# Mutational analysis of a nanobody designed against the small subunit of molybdopterin converting factor

The starting design was a 113-residue nanobody modelled against helices and neighbouring loops of the small subunit of molybdopterin converting factor from Actinomycetes. All structures and binding effects described here were computed, and only experiment could confirm them. Residues are numbered sequentially along each chain, without an antibody numbering scheme.

Target: MAEPGPVSGPRVVVVTLRYYAAARAAAGVDSEKVELPAPATVADALAVGVHRHGDVLERVLRRCSYLLGEVAVHTAATAVTDGDAIDVLPPFAGG

Starting design: DVQLVESGGGLVQPGGSLRLSCAASESISSIYYLAWYRQGPGEQRELVAVIFKLGLTLYADSVKGRFTISRDNAKNMVYLLMSNLRPEDTAVYYCNRGRLSPWGQGTQVTVSS

Computed backbone of the complex, before any changes:
């Protein structure tokens, strides 16, 4: 079943991608859960999103910023833990 | 089934350059995510760089400005051009298509004077 190995901790993490504005339009959903083998990063979660929703989402991601919890993500290599939420935030258009 | 084989590692002096290659057994043109990871001595595997199907790239902060990931769909190759190498870049480097694929053997990069 699970591979115990020398590392204790969850073998799989589940994170939530939350899509806003153009990213929500591109994904076709407000949010979705992503299951990832540990250890995982913001980039790994985004990759699952792009796999699911295709080229339209990738194009939107070029201009997005991200929050992990309520903290700005400075690098896509930032680690995620089970239960984390990632906000996918395209830039707002000025009036 | 796409198999990915890493190569191009070696011993290099600090400040040097290497290009790692990842050869795919089948077409990668429809693969949305290809990435390089590395694992240093006694460390967990960490993401280094990712390239998406349409060319979006993301990098770990520790390698931004020094490493460049690229893909050549015609040759079924992913590359990691590493410049200005530092001792802390010493690791086994792995190529993977999403984290659900089995890991290959990797290619060792050693940065030492």
């Amino acid at each position: 079943m699970a591979e115990p190995g020398p590392v204790s901790g969850p073998r799989v993490v589940v994170v939530t991608l939350r899509y806003y504005a153009a990213a929500r339009a591109a994904a076709g959903v407000d949010s979705e859960k992503v299951e990832l083998p540990a250890p995982a990063t913001v980039a790994d979660a985004l990759a699952v999103g792009v796999h699911r929703h295709g080229d339209v989402l990738e194009r939107v991601l070029r201009r997005c910023s991200y929050l992990l919890g309520e903290v700005a993500v400075h690098t896509a290599a930032t680690a995620v833990t089970d239960g984390d939420a990632i906000d996918v935030l395209p830039p707002f258009a000025g009036g | 089934d796409v198999q990915l084989v890493e190569s191009g590692g070696g011993l290099v002096q600090p400040g040097g350059s290497l290009r790692l290659s990842c050869a795919a057994s089948e077409s990668i043109s429809s693969i949305y995510y290809l990435a390089w990871y590395r694992q240093g001595p006694g460390e967990q595997r960490e993401l280094v760089a990712v390239i998406f199907k349409l060319g979006l790239t993301l990098y770990a902060d520790s390698v931004k400005g020094r490493f460049t990931i690229s893909r050549d769909n015609a040759k079924n190759m992913v590359y990691l051009l590493m410049s200005n190498l530092r001792p802390e870049d010493t690791a086994v480097y792995y190529c993977n298509r999403g984290r659900l694929s089995p890991w290959g053997q990797g290619t060792q990069v050693t940065v030492s004077s």

The binder's CDR2 supplied most of the interface. Its Phe52 lay against target Leu46, Ala47, Val50 and Glu58, its Lys53 formed a salt bridge with target Asp55, and its residues 53 to 56 made backbone hydrogen bonds to target Glu58. Binder Tyr33, Tyr37 and Arg99 converged on target Asp44, while binder Leu47, Leu58, Tyr59 and Asp61 met the target loop from Thr75 to Ala77.

1. The first variant combined Tyr32Asn/Tyr33Trp/Leu54Arg. In CDR1, Tyr32 had touched target Val50, His51 and Gly54, and Tyr33 target Asp44 and Ala47; in CDR2, Leu54 had rested on target Asp55, Glu58 and Arg59. Predicted binding was much weaker than for the starting design. No reliable pose emerged, and the loss could not be assigned to any one mutation.

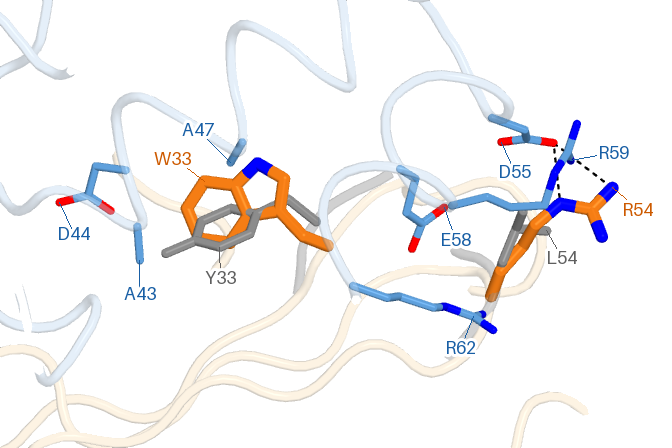
Leu54Arg and Tyr33Trp (old side chains gray, new orange) are shown with target Asp44, Ala47, Asp55, Glu58 and Arg59 (blue). Each close-up shows one of several predicted models, with close polar atoms joined by dashes; the description keeps to bonds found in a majority of the models.

2. Tyr33Leu alone replaced the residue that hydrogen-bonded to target Asp44 and leaned on Ala47. Predicted binding was reduced, and the starting design was retained. The variant could not be placed with confidence, but leucine has no hydroxyl, so losing the hydrogen bond may have mattered in this background.

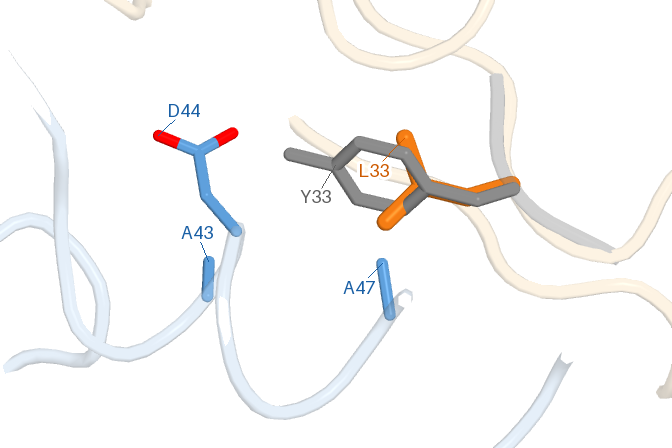
Tyr33Leu is shown beside target Ala43, Asp44 and Ala47.

3. Val50Met/Leu54Ile/Leu56Met altered CDR2, where Val50 had only grazed target Ala43, Leu54 had lain on target Asp55, Glu58 and Arg59, and Leu56 on target Glu58, Leu61 and Arg62. The modelled interface improved, making this the best design so far. Met50 reached target Ala43 and Ala47, while Ile54 and Met56 kept their predecessors' packing. Binder Leu58 gained contact with target Ala43, although hydrogen bonds were lost from position 54 to target Arg62 and from Tyr33 to target Asp44. Better coverage of the alanines was a plausible cause, but this variant did not isolate it.

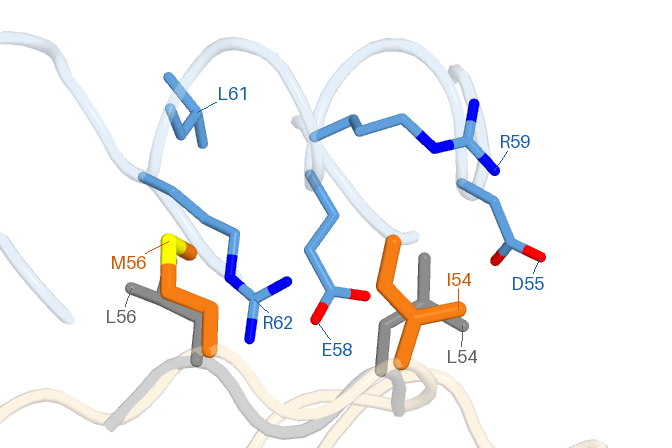
Leu54Ile and Leu56Met are shown against target Asp55, Glu58, Arg59, Leu61 and Arg62.

4. Met56Gln, made on this new background, changed the side chain lying across target Glu58, Leu61 and Arg62. By the model, the variant was far less likely to bind. Its pose was uncertain, but a polar amide probably suited the target's leucine and the aliphatic stems of its charged neighbours poorly.

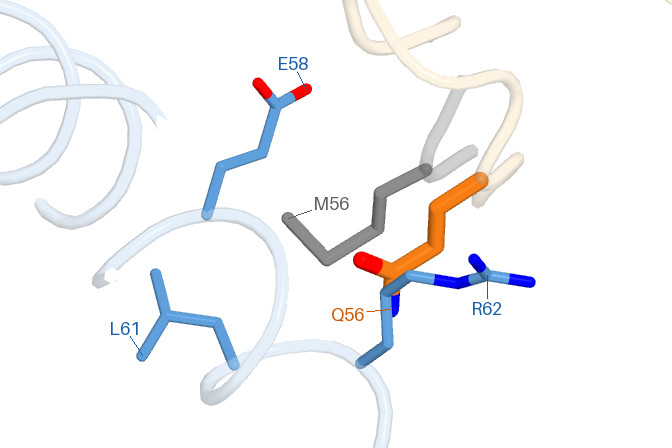
Met56Gln is shown with target Glu58, Leu61 and Arg62.

5. Met56His/Arg99Glu/Leu100Ile changed the same methionine along with two CDR3 residues. Arg99 had formed a salt bridge with target Asp44 and a hydrogen bond to the Pro39 backbone, and both it and Leu100 had touched target Pro37. Predicted binding fell sharply, leaving no dependable pose. Repulsion between Glu99 and target Asp44 was possible, though either accompanying mutation could have contributed.

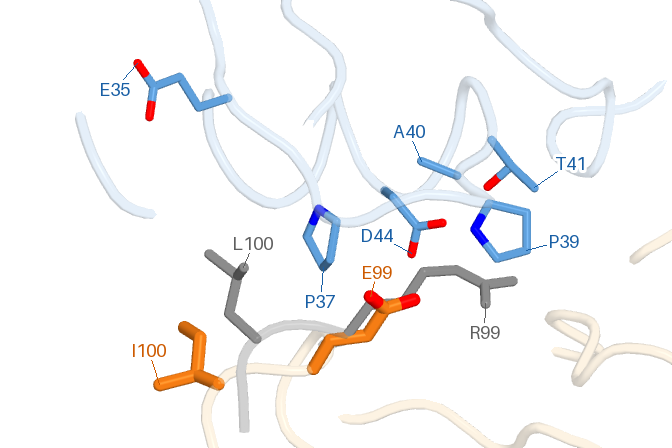
Arg99Glu and Leu100Ile are overlaid on the earlier pose near target Pro37, Pro39 and Asp44.

6. Leu58Glu replaced the binder leucine that contacted target Ala43 and Ala76. The modelled interface deteriorated severely. No convincing complex formed, perhaps because alanine methyl groups offer nothing to compensate a carboxylate for losing its water.

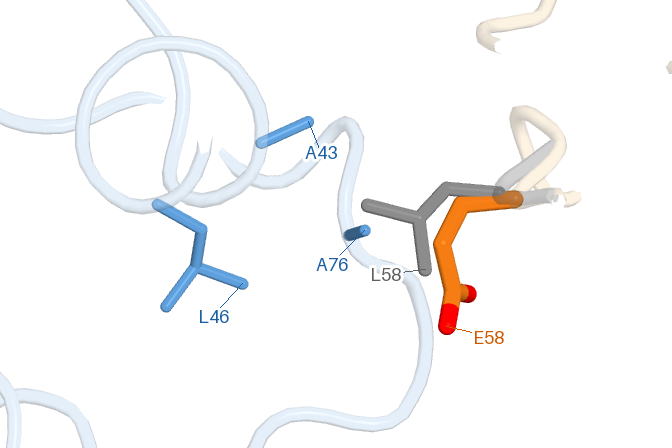
Leu58Glu is superimposed on the earlier pose beside target Ala43, Leu46 and Ala76.

7. Tyr32Val exchanged the CDR1 ring that covered target Val50, His51 and Gly54 for a small branched side chain. Predicted binding was much weaker. The binder's position was unresolved, but valine was probably too short to span the same patch.

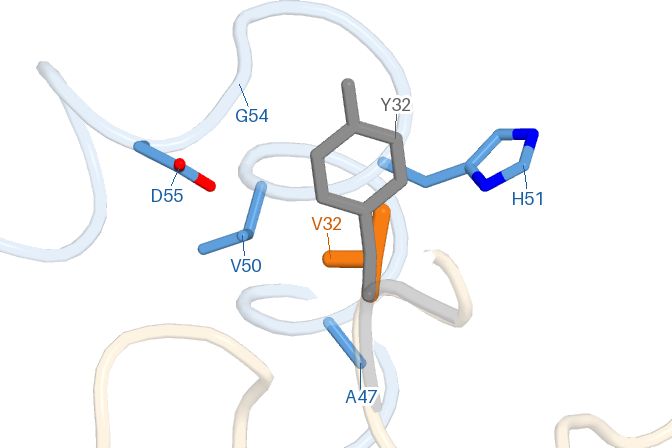
Tyr32Val is laid onto the earlier pose with target Val50, His51 and Gly54.

8. Ile54Asn introduced an amide where isoleucine had rested on target Asp55, Glu58 and Arg59. The model judged binding far less likely and gave no trustworthy pose. Despite their charges, these target residues may have presented mainly their carbon stems, favoring a nonpolar partner.

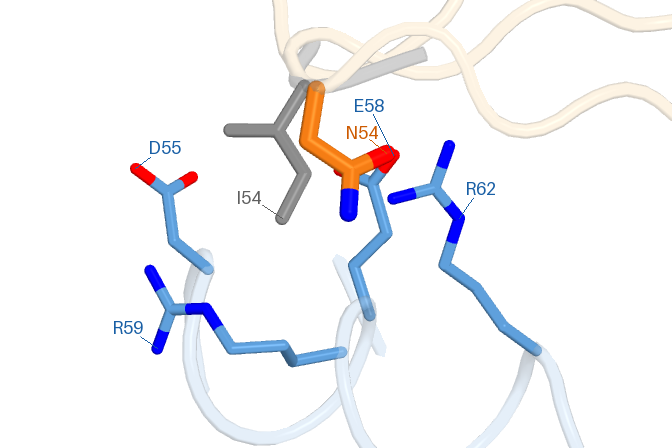
Ile54Asn is overlaid on the earlier pose near target Asp55, Glu58, Arg59 and Arg62.

9. Leu100Tyr enlarged the CDR3 residue that touched target Pro37. Predicted binding was greatly reduced. The ring may have been difficult to accommodate, but without a reliable pose the cause remained open.

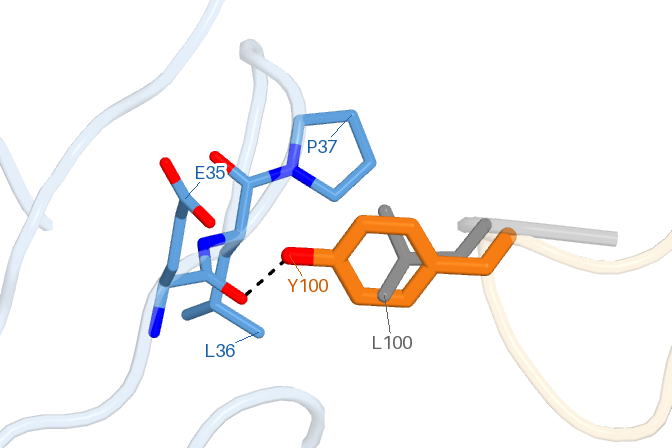
Leu100Tyr is shown beside target Glu35, Leu36 and Pro37.

10. Ile54Ala/Met56Val/Leu58Asp shortened the two binder side chains lying along the target helix from Asp55 to Arg62, and put a charge in place of the leucine facing target Ala43 and Ala76. The modelled interface deteriorated greatly, and no pose was well supported. Loss of hydrophobic packing across CDR2 was a reasonable explanation, although the individual effects could not be separated.

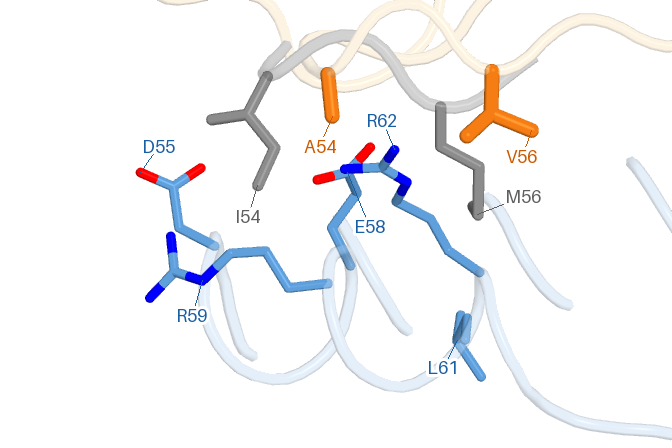
Ile54Ala and Met56Val are shown with target Asp55, Glu58, Arg59, Leu61 and Arg62.

11. Ile54Leu restored the original residue where isoleucine had contacted target Asp55, Glu58 and Arg59. Predicted binding was stronger, and this became the best design so far. Leu54 kept those contacts and regained the backbone hydrogen bond to target Arg62. Moving the side-chain branch away from the backbone may have let the loop settle more closely.

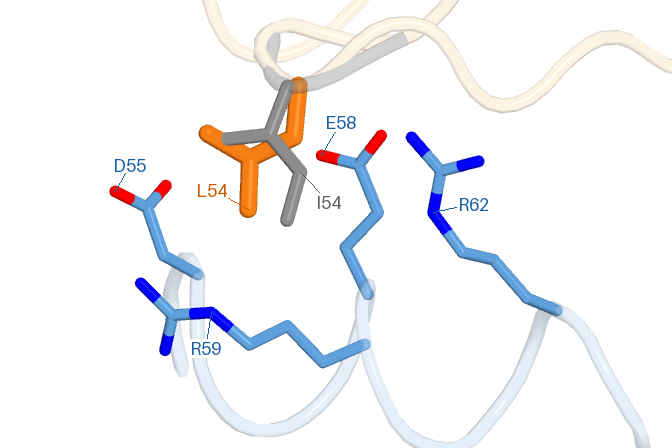
Ile54Leu is shown against target Asp55, Glu58, Arg59 and Arg62.

12. Leu54His then substituted an imidazole for that leucine, which lay on target Asp55, Glu58 and Arg59. The variant was far less likely to bind, by the model. It had no well-defined pose, but the result agreed with Ile54Asn in suggesting a preference for aliphatic side chains here.

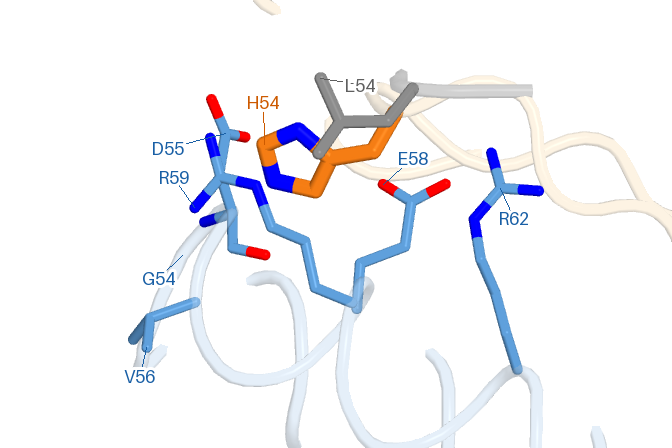
Leu54His is superimposed on the earlier pose with target Asp55, Glu58, Arg59 and Arg62.

13. Met50Val reverted the binder methionine that covered target Ala43 and Ala47. Predicted binding was much weaker. Valine made only marginal contact with target Ala43 and none with Ala47. This single mutation isolated the contribution of Met50, whose length probably filled the space above the two small side chains.

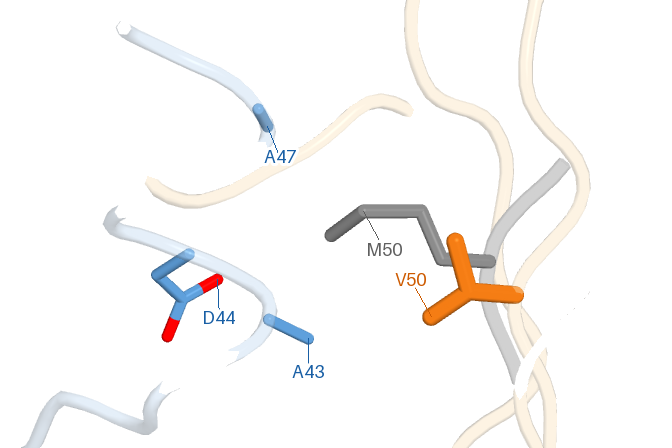
Met50Val is shown beside target Ala43, Asp44 and Ala47.

14. Arg99Asn replaced the arginine that paired with target Asp44, touched Ala40 and hydrogen-bonded to the Pro39 backbone. Predicted binding improved, and the mutation was carried forward. Asn99 hydrogen-bonded to target Asp44 and to the backbone of both Pro37 and Pro39, while binder Gln44 gained contact with target Pro39. A compact amide may have fitted this site well enough to outweigh the lost salt bridge.

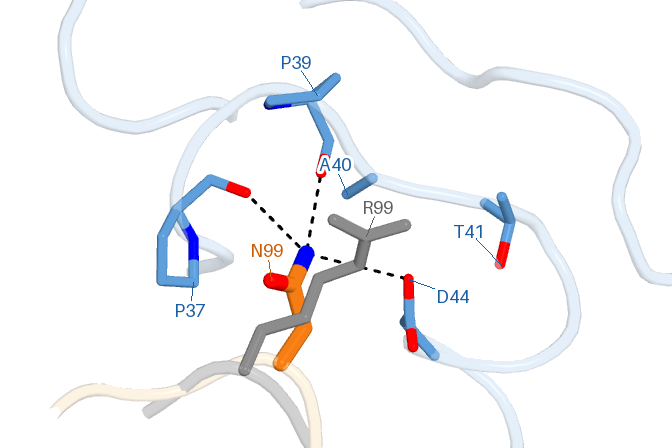
Arg99Asn is shown with target Pro37, Pro39, Ala40 and Asp44.

15. Tyr33Ser removed a ring that still leaned on target Ala47 but no longer hydrogen-bonded to Asp44. The modelled interface improved, giving a new best design so far. Ser33 scarcely reached target Ala47, and binder Leu100 lost its contact with target Pro37, so the contacts did not explain the gain. The contrast with Tyr33Leu could have reflected serine's small size and polarity, or the changed background.

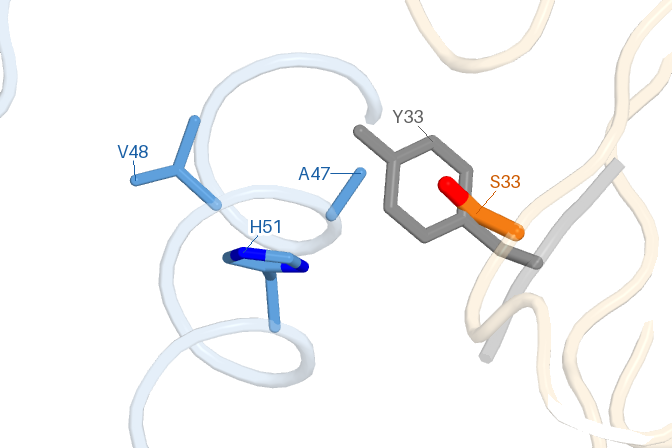
Tyr33Ser is shown near target Ala47, Val48 and His51.

16. Asn99Arg returned arginine to the site where asparagine touched target Asp44 and bonded to the backbone of Pro37 and Pro39. Predicted binding was weaker, so asparagine stayed. Arg99 kept both backbone bonds, lay against target Pro37 and recovered the salt bridge with Asp44. These contacts did not account for the decline, although immobilizing a long, flexible side chain may have carried a cost.

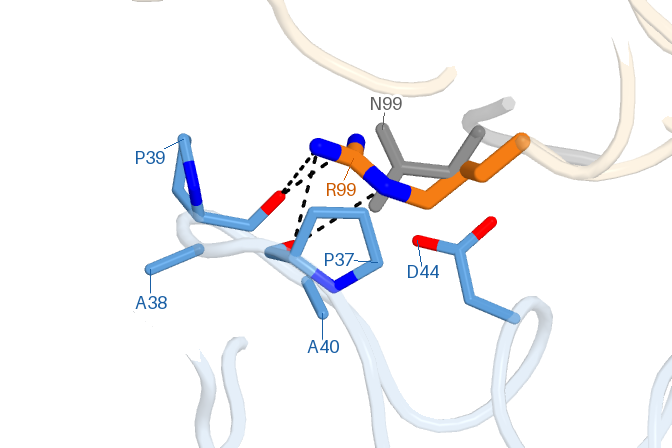
Asn99Arg is shown beside target Pro37, Pro39, Ala40 and Asp44.

The best design overall was variant 15, which carried Tyr33Ser/Val50Met/Leu56Met/Arg99Asn. Its interface was modelled with confidence, and its predicted binding was much stronger than that of the starting design.

Final design: DVQLVESGGGLVQPGGSLRLSCAASESISSIYSLAWYRQGPGEQRELVAMIFKLGMTLYADSVKGRFTISRDNAKNMVYLLMSNLRPEDTAVYYCNRGNLSPWGQGTQVTVSS

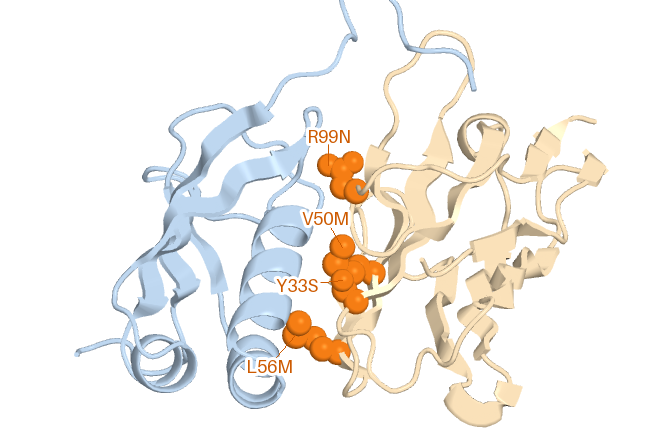
The final complex is shown with the target pale blue, the binder pale orange and the side chains that differ from the start as orange spheres.

Against this target, the predictions favored a hydrophobic CDR2 face: a long Met50 over target Ala43 and Ala47, Leu54 and Met56 along the helix bearing target Glu58, and Leu58 against target Ala43 and Ala76. Any advantage of methionine over leucine at position 56 was not isolated. The model also preferred a broad aromatic residue at binder position 32, a neutral amide at 99 and, in the later background, a small serine at 33. Binder Phe52, the Lys53 salt bridge, the Tyr37 bond to target Asp44 and the backbone bonds to target Glu58 and Thr75 remained in the final interface, though they were not tested directly. The predictions argued against polar or charged side chains at binder positions 54, 56 and 58, shortening positions 32 or 50 to valine, and placing a bulky tyrosine at 100.